The surface this binder covers is a mixed one. Strands at its center carry greasy and aromatic side chains, and helices beside them supply acidic, basic and small residues. A good partner must therefore cover hydrophobic ground while satisfying polar and charged neighbors. The surface belongs to a DUF559 domain-containing protein from Caulobacter sp. NIBR1757, and the binder is a nanobody, a single antibody domain that makes contact mainly through three loops, CDR1, CDR2 and CDR3.

Computation, not experiment, supplies both the structures described here and every verdict on whether a change helps, hurts or leaves binding as it was. Whether any of these designs really binds is unknown.

Target sequence: MSPPEVLLWSRLKRLRAQGFHFRRQTPFRGYYLDFVCFSRRLVVEVDGGQHAEDEAARHDAVRDAVLRREGFQVLRFWAGTVMGQPSEVMDAIADALARRPALRAPP

Starting nanobody: QVQLVETGGGLVQPGGSLRLSCTASGFPFRVFYMTWYRQAPGKQRELVAVINGDGGLTNYTDSVRGRFTISRDNTKNMVYLQMNSLKPEDTAVYYCNVKSYDSWGQGTQVTVSS

Here is the predicted structure of the unmutated complex.
């Protein structure tokens, strides 16, 4: 894992105490997800910042459409933002988790 | 709820300039990439420019590089597109987008015509 992924993973693991279980580098529907919380269908991706290239943008759009069809939200953060503003990134992740319904079978 | 509102479009002569604005609300704006797209009549929506959360990284599609500048003001939750040296082929509806929320504005029309 890259340094921003290591930092983010260390912070995401702390969310277990609040009931949010993230997995890292997880295969799903032919893609590898950087971080995923399946119970809230939230994916967190760390990006190298090359989004204006047509092929990279088109590939990300196809991947995201597949995930969204399955009910997932995908949050994308630039590596520099993760390293420079980790608390604000975590606040944004917590905000997204709070907005998403839990994916658990009713008791 | 996520809202994006584009303004600043209009009719301009070739070689002219316009500045588009996008007002964003309903999400933690300053940590997310923001993107401008455009769609000309009968064509697919195409990427124009992208800017990261702190504004330190920008990129552009080749047809606008050197003529368009994307910027943002995180204190006002706004994204801008400064368009210089406009050409008839820049005529399109321009859209602001935040991919993490799959949210789009309604667009603003830019028409470059004699």
């Amino acid at each position: 894992m890259s340094p921003p992924e290591v930092l983010l993973w260390s912070r995401l693991k702390r969310l277990r105490a609040q009931g949010f279980h993230f997995r890292r580098q997880t295969p799903f529907r032919g893609y590898y997800l950087d971080f995923v919380c399946f119970s809230r269908r939230l994916v967190v991706e760390v990006d190298g910042g090359q989004h204006a290239e047509d092929e990279a943008a088109r590939h990300d759009a196809v991947r995201d459409a597949v995930l969204r069809r399955e009910g997932f939200q995908v949050l994308r953060f630039w590596a520099g933002t993760v390293m420079g503003q980790p608390s604000e990134v975590m606040d944004a992740i917590a905000d997204a988790l709070a907005r998403r319904p839990a994916l658990r079978a009713p008791p | 709820q996520v809202q994006l509102v584009e303004t600043g479009g209009g009719l301009v002569q070739p070689g002219g300039s316009l500045r588009l604005s996008c007002t964003a609300s309903g999400f933690p704006f300053r940590v997310f990439y923001m993107t401008w797209y455009r769609q000309a009549p009968g064509k697919q929506r195409e990427l124009v420019a992208v800017i990261n959360g702190d504004g330190g990284l920008t990129n552009y599609t080749d047809s606008v590089r050197g003529r368009f500048t994307i910027s943002r003001d995180n204190t006002k939750n706004m994204v801008y597109l400064q368009m210089n040296s406009l050409k008839p082929e820049d005529t399109a509806v321009y859209y602001c987008n935040v991919k993490s929320y799959d949210s789009w504005g309604q667009g603003t029309q830019v028409t470059v015509s004699s």

Residues are numbered sequentially along each chain, not by an antibody scheme. In the starting model, CDR1 of the binder lays F32 over the target's L75, F77 and A92, while R30 forms a salt bridge with the target's E88. CDR2 sits near the target's G49, A52 and W78. CDR3 reaches the target's R68, Q73, L75 and R76. The starting nanobody is the first current lead, and each candidate is compared with the lead of its moment.

## F to I at position 32

What happens when an aromatic ring in CDR1 gives way to a smaller, branched aliphatic chain? The binder's F32 touches the target's L75, F77 and A92.

Prediction: the substitution is computed to be favorable, and I32 joins the current lead. I32 itself keeps only F77. Elsewhere, the binder's S100 gains a hydrogen bond to the backbone of the target's V74, and Y101 now meets L75. Those CDR3 gains may outweigh the contact lost at position 32, though the contacts alone do not settle it.

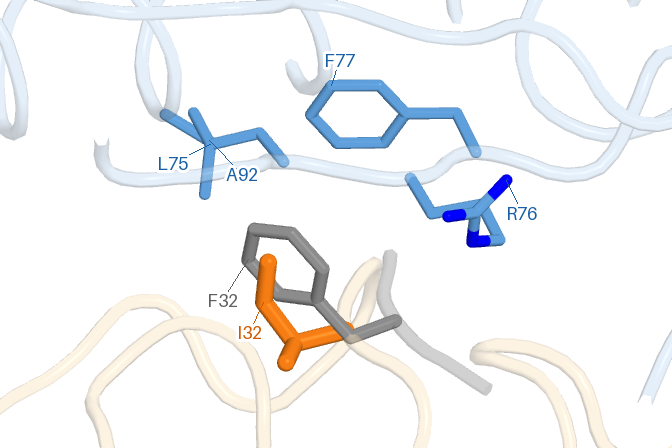
F to I at position 32, near the target's L75, R76, F77 and A92; the old side chain is gray, the new one orange and the target's residues blue. Only one of the repeated predictions is pictured each time, with dashes for its possible hydrogen bonds; the text goes by what most predictions agree on, which may be fewer bonds.

## P to F at position 28, with D to N at position 102

Can a large ring at the edge of CDR1 find more to hold? In the current lead, P28 touches the target's A92 and D95, and D102 in CDR3 lies against R68. This candidate changes both.

Prediction: the pair is computed to be neutral, so the lead stays as it is. F28 spreads over the target's E88, D91, A92 and D95, and its backbone hydrogen-bonds to D95. N102 still touches R68, but without the negative charge that suits an arginine. A gain at one site may be offsetting a loss at the other; the pair cannot tell us.

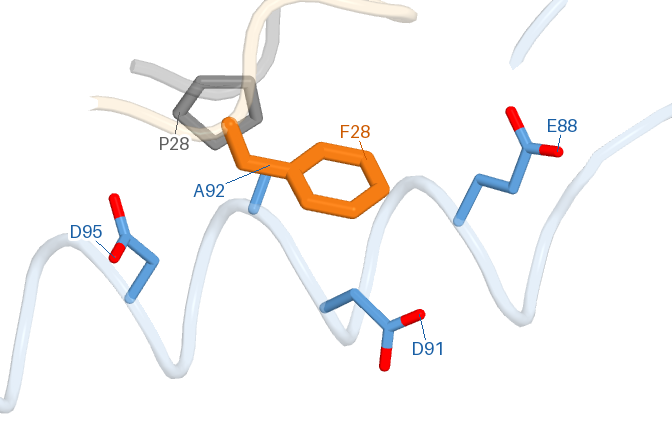
P to F at position 28, with the target's E88, D91, A92 and D95.

## S to T at position 100

Does one extra methyl group matter in CDR3? The backbone of S100 hydrogen-bonds to the target's Q73, while its side chain hydrogen-bonds to the backbone of V74 and rests on L75.

Prediction: no real difference is computed, and S100 remains in the lead. T100 keeps all of these contacts and adds a side-chain hydrogen bond to Q73, while the neighboring Y101 trades L75 for Q73 and R99. The likely reason is that threonine keeps the hydroxyl group that serine offers.

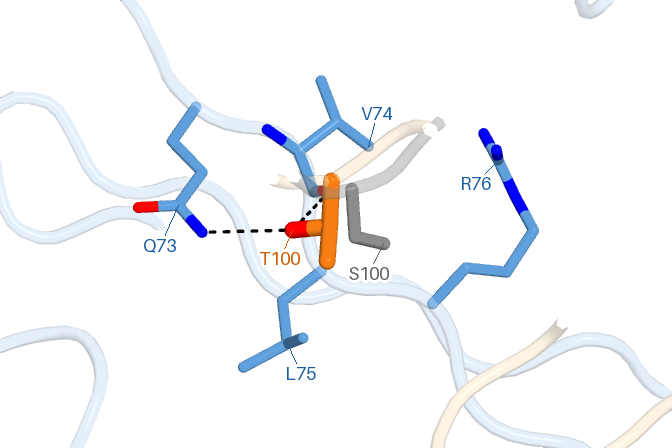
S to T at position 100, beside the target's Q73, V74, L75 and R76.

## P to I at position 28, with D to S at position 54

What if position 28 takes an aliphatic chain while CDR2 gives up an acid? P28 touches the target's A92 and D95; the binder's D54 touches W78.

Prediction: this candidate is disfavored by the calculation, and neither substitution is kept. I28 holds A92 and D95 and adds D91, whereas S54 has only marginal contact, with Q85. The loss of contact with W78 may contribute, but with two changes made together the blame cannot be assigned.

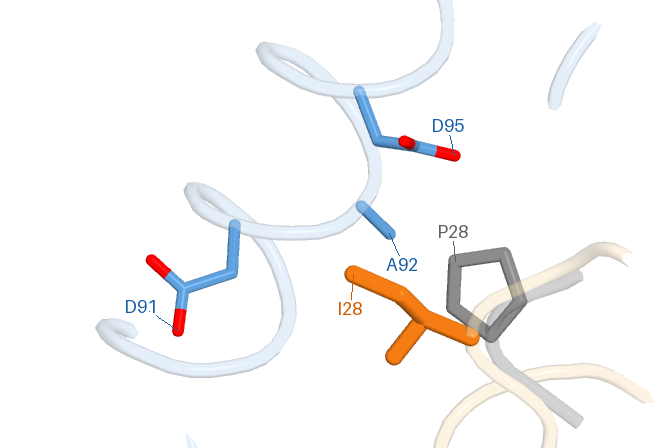
P to I at position 28, facing the target's D91, A92 and D95.

## S to G at position 100

How much does the serine side chain contribute? Take it away and see. S100 has its backbone hydrogen bond to the target's Q73, plus side-chain contacts with the backbone of V74 and with L75.

Prediction: the substitution is predicted to destabilize the complex, and the lead keeps S100. G100 retains only the backbone bond to Q73, and the binder's K99 now sits near R76, a residue of like charge. Losing the hydroxyl group, and its hydrogen bond with it, is the probable cause.

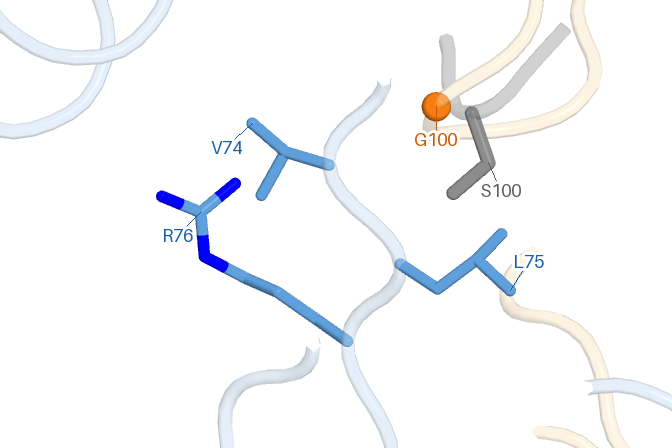
S to G at position 100, with the target's V74, L75 and R76.

## I to R at position 32

Could a long, charged side chain do the work of a greasy one? In the current lead, I32 rests on the target's F77.

Prediction: the calculation strongly disfavors this candidate, and I32 stays. The model does not settle on a reliable placement for R32, so no contacts can be read from it. A positive charge set among the hydrophobic L75 and F77 is a plausible source of the trouble.

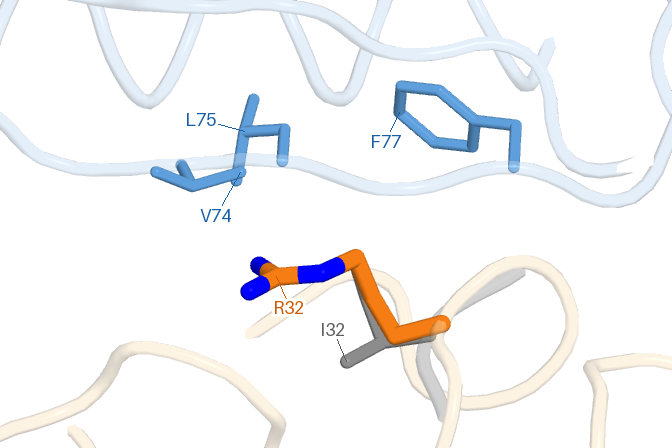
I to R at position 32, near the target's V74, L75 and F77.

## P to T at position 28, with S to G at position 100

Does glycine at position 100 fare differently when position 28 changes too? P28 touches the target's A92 and D95; S100 bonds to Q73 and to the backbone of V74, and rests on L75.

Prediction: the double candidate is computed to be unfavorable, and the lead is unchanged. T28 keeps A92 but not D95, G100 again retains only its backbone bond to Q73, and V31 picks up Q85. Since glycine at position 100 is also unfavorable alone, the missing serine side chain may account for much of this; the threonine's share stays unknown.

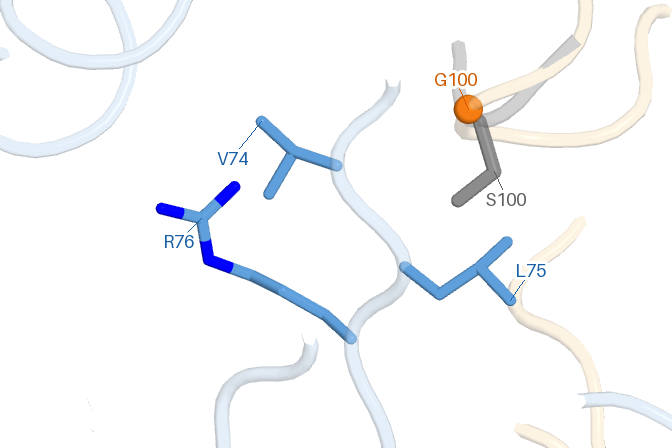
S to G at position 100, in the candidate that also changes position 28, with the target's V74, L75 and R76.

## S to N at position 100

If a polar group is useful here, will a larger one serve? S100 is the same residue as before, bonded to Q73 and the backbone of V74 and resting on L75.

Prediction: N100 is predicted to destabilize the complex strongly, so S100 stays. No dependable position emerges for the new residue. Asparagine can hydrogen-bond, so polarity alone is evidently not enough; its greater bulk may be the problem, but the contacts do not show it.

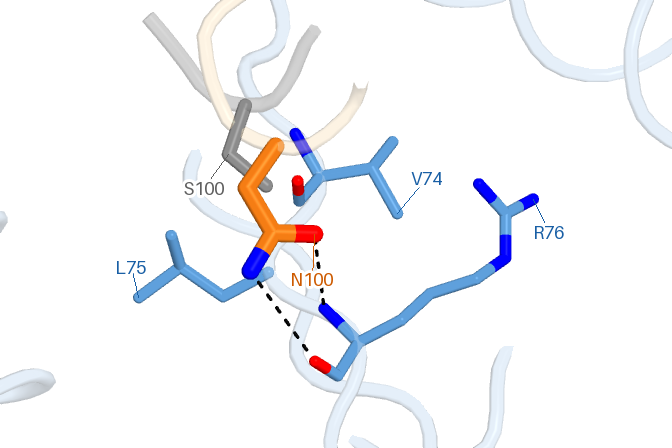
S to N at position 100, beside the target's V74, L75 and R76.

## G to S at position 53

What can a small hydroxyl group do in CDR2? G53 has no steady contact with the target.

Prediction: the substitution is strongly favored by the calculation, and S53 enters the current lead alongside I32. S53 hydrogen-bonds to the target's T81. Nearby, Y33 gains D47 while giving up R76 and F77, and P28 loses D95. The new hydrogen bond, made where there was no contact before, is the likeliest reason.

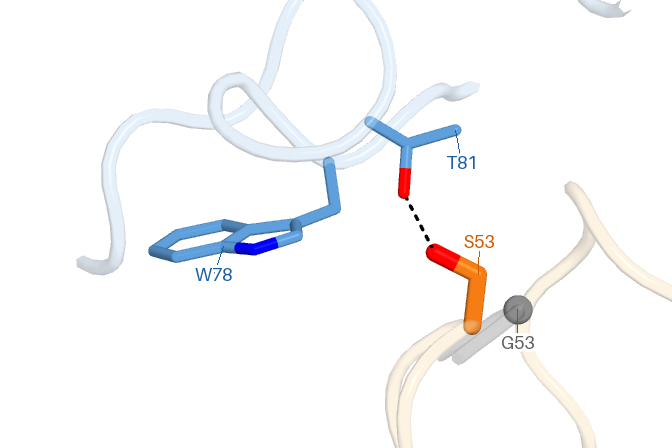
G to S at position 53, with the target's W78 and T81.

## Y to W at position 101

Is a bigger aromatic ring better in CDR3? Y101 rests on the target's L75.

Prediction: with I32 in place, this candidate is computed to be strongly unfavorable, and Y101 is retained. Yet W101 still touches L75, and I32 touches F77. The listed contacts do not explain so large a penalty.

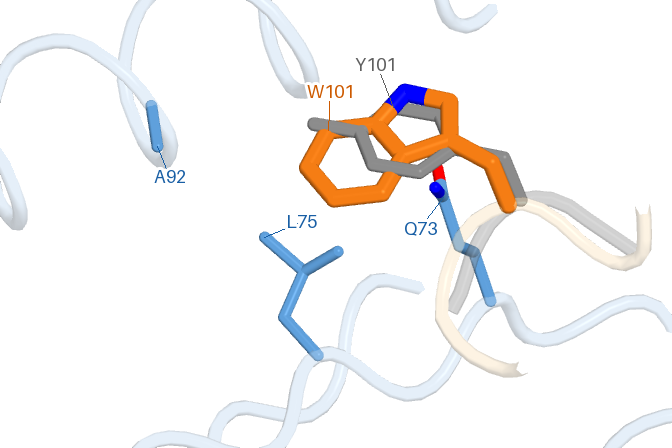
Y to W at position 101, near the target's Q73, L75 and A92.

## N to L at position 59

Can hydrophobic contact replace a polar one at the rim of CDR2? The side chain of N59 hydrogen-bonds to the backbone of the target's A52 and also rests against that residue.

Prediction: the change is strongly disfavored by the calculation, and N59 stays. L59 touches both A52 and E53, and Y33 regains R76 and F77, but the hydrogen bond is gone. Leucine cannot replace it, which probably matters more than the added contact.

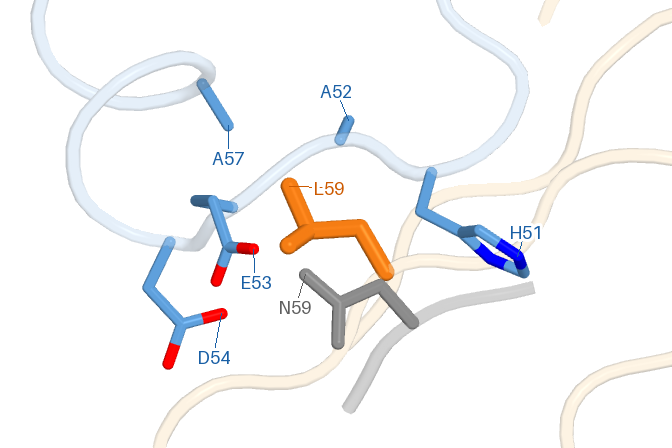
N to L at position 59, with the target's H51, A52, E53, D54 and A57.

## D to N at position 54, with Y to W at position 101

Does removing a charge from CDR2 make tryptophan acceptable in CDR3? The binder's D54 has only slight contact with the target's W78, and Y101 rests on L75.

Prediction: the pair is predicted to destabilize the complex strongly, and neither substitution is carried forward. N54 now lies against W78, W101 stays on L75, and I32 touches F77. The result resembles that of W101 alone, so N54 offers no evident rescue, and the contacts again leave the penalty unexplained.

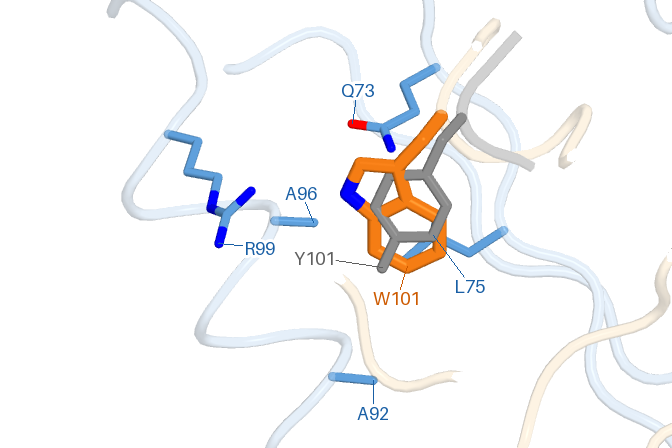
Y to W at position 101, in the candidate that also changes position 54, with the target's Q73, L75, A92, A96 and R99.

## K to Y at position 99, with S to G at position 100

What if CDR3 gains a ring just as it loses a hydroxyl group? The backbone of K99 hydrogen-bonds to the target's R68. S100 bonds through its backbone to Q73 and through its side chain to the backbone of V74 and R76, and it rests on L75.

Prediction: this candidate is computed to be unfavorable, and the lead keeps both residues. Y99 hydrogen-bonds to D64 and touches R76, but G100 retains only the bond to Q73. G26 also loses its bond to R99, and N59 its bond to A52. Glycine at position 100 is a likely contributor, as before; the effect of Y99 alone is unknown.

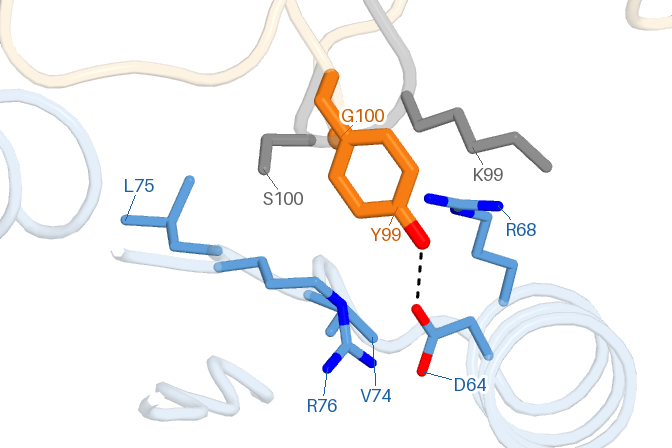
S to G at position 100 and K to Y at position 99, with the target's D64, R68, V74, L75 and R76.

## I to F at position 32, with Y to W at position 101

Does tryptophan behave differently when phenylalanine returns to position 32? I32 has only slight contact with the target's F77, and Y101 rests on L75.

Prediction: together the two substitutions are computed to be favorable, and both enter the current lead, which keeps S53. F32 covers L75, F77 and A92, while W101 now lies against A96 and R99, and the binder's D54 meets W78. With F32 on L75, the two rings appear to share the surface rather than compete for it, though F32 is not tested alone here.

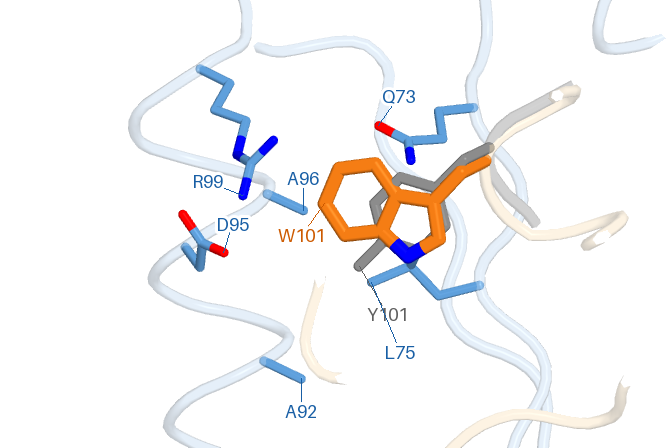
Y to W at position 101, in the candidate that also changes position 32, with the target's Q73, L75, A92, D95, A96 and R99.

## N to L at position 52, with N to G at position 59

Can CDR2 spare two asparagines? N52 touches the target's W78; N59 hydrogen-bonds to the backbone of A52 and rests against it.

Prediction: the pair is disfavored by the calculation, and both asparagines remain. L52 still reaches W78, but G59 has only a trace of contact, with E53. Y33 also loses D47, and the binder's D54 loses W78. The absent N59 hydrogen bond is a reasonable suspect, though L52 may share the blame.

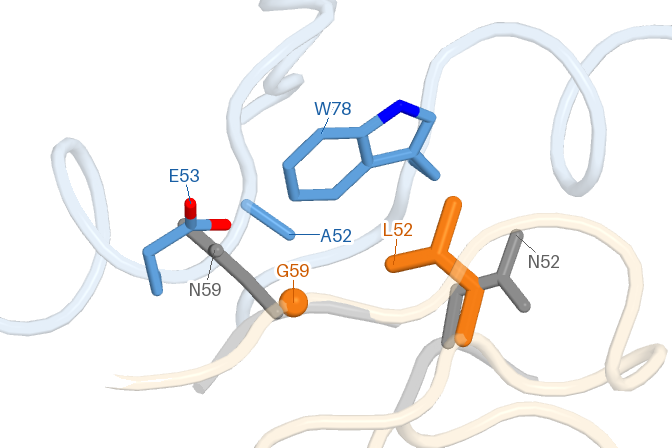
N to L at position 52 and N to G at position 59, with the target's A52, E53 and W78.

## D to N at position 54, with L to I at position 57

What follows from two conservative changes beside the target's W78? The binder's D54 touches W78, and L57 touches both G49 and W78.

Prediction: the pair is computed to leave the complex about as stable as before, so the lead does not change. N54 and I57 both keep W78, I57 gives up G49, and the binder's D62 is no longer close to the target's D54, a like charge. Similar size and retained contact with W78 probably explain the small effect.

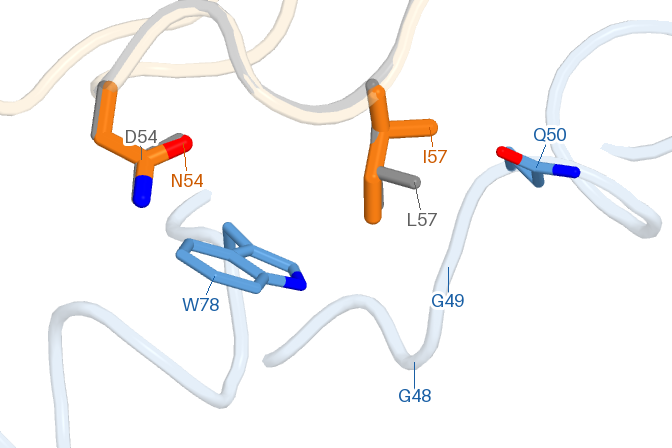
L to I at position 57 and D to N at position 54, with the target's G48, G49, Q50 and W78.

## Y to L at position 33

Does position 33 need its ring and hydroxyl group, or only something greasy? Y33 hydrogen-bonds to the target's D47 and rests on D47 and W78.

Prediction: leucine is predicted to destabilize the complex strongly, and Y33 stays. L33 still touches W78 but has lost D47 entirely, and the binder's D54 no longer meets W78. An aliphatic chain cannot make tyrosine's hydrogen bond, which likely accounts for part of the loss.

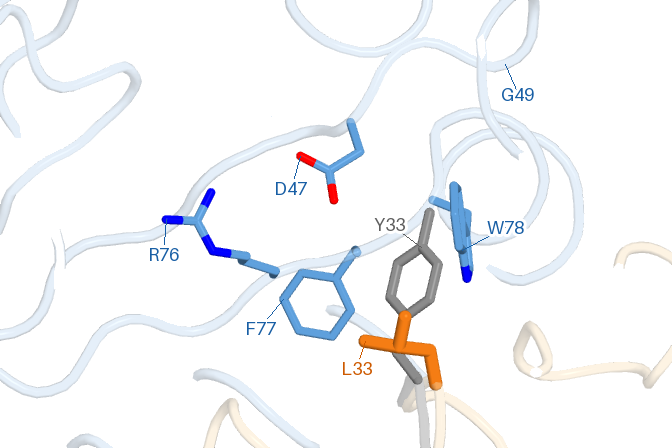
Y to L at position 33, with the target's D47, G49, R76, F77 and W78.

## Y to M at position 33

Would a longer, more flexible side chain do better in the same place? Again, Y33 holds D47 and W78.

Prediction: methionine is also strongly disfavored by the calculation, and the lead keeps Y33. M33 makes no lasting contact with the target, and the binder's D54 again loses W78. As with leucine, the hydrogen bond to D47 has no replacement.

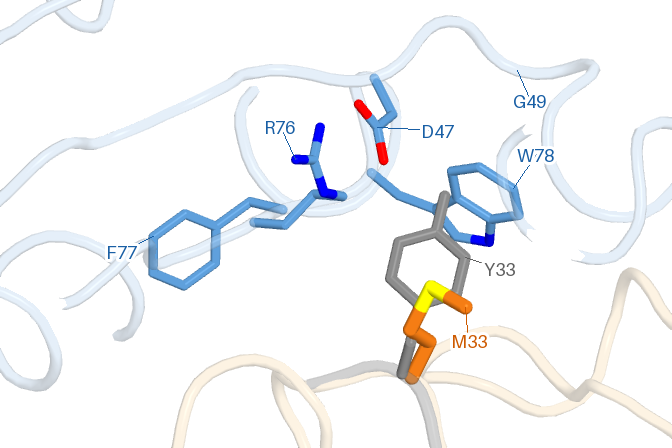
Y to M at position 33, with the target's D47, G49, R76, F77 and W78.

## The design that remains

The overall best is the lead that pairs F32 with W101 and carries S53. Because F32 is also the starting residue, only two positions differ from the start: G to S at position 53 and Y to W at position 101. This design is computed to be strongly favorable relative to the starting nanobody.

Final nanobody: QVQLVETGGGLVQPGGSLRLSCTASGFPFRVFYMTWYRQAPGKQRELVAVINSDGGLTNYTDSVRGRFTISRDNTKNMVYLQMNSLKPEDTAVYYCNVKSWDSWGQGTQVTVSS

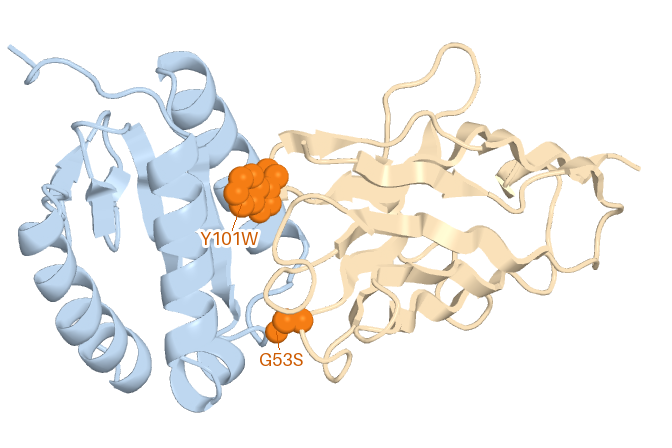
The whole final complex, with the target in pale blue, the binder in pale orange, and the side chains that differ from the start shown as orange spheres.

## What this target wants from a binder

The predictions favor a hydrophobic CDR1 residue over the target's L75 and F77. At position 32 both phenylalanine and isoleucine can serve, while arginine is strongly disfavored. The choice depends on position 101: tryptophan is favorable alongside F32 but strongly unfavorable alongside I32, so these two positions are best chosen together.

Around that greasy center, the predictions favor precise polar contacts. Position 33 wants tyrosine, which reaches both D47 and W78; leucine and methionine do not replace it. Position 53 wants serine, with its hydrogen bond to T81. Position 59 appears to want asparagine, bonded to the backbone of A52: leucine is strongly disfavored, and glycine fares poorly in a pair. Position 100 wants a small side chain with a hydroxyl group. Serine and threonine are about equal, glycine is unfavorable and asparagine strongly so.

Other positions leave more doubt. At position 28, phenylalanine is neutral in a pair, while isoleucine and threonine appear only in unfavorable pairs, so proline is the cautious choice. Asparagine at position 54 and isoleucine at position 57 are tolerated together, and N102 is tolerated alongside F28. The salt bridge from the binder's R30 to E88 is never tested by substitution, but its opposite charges make it sensible to keep.

What the predictions advise against is charge over the hydrophobic strand, greasy replacements for side chains that hydrogen-bond, and a larger ring placed without regard to its neighbor.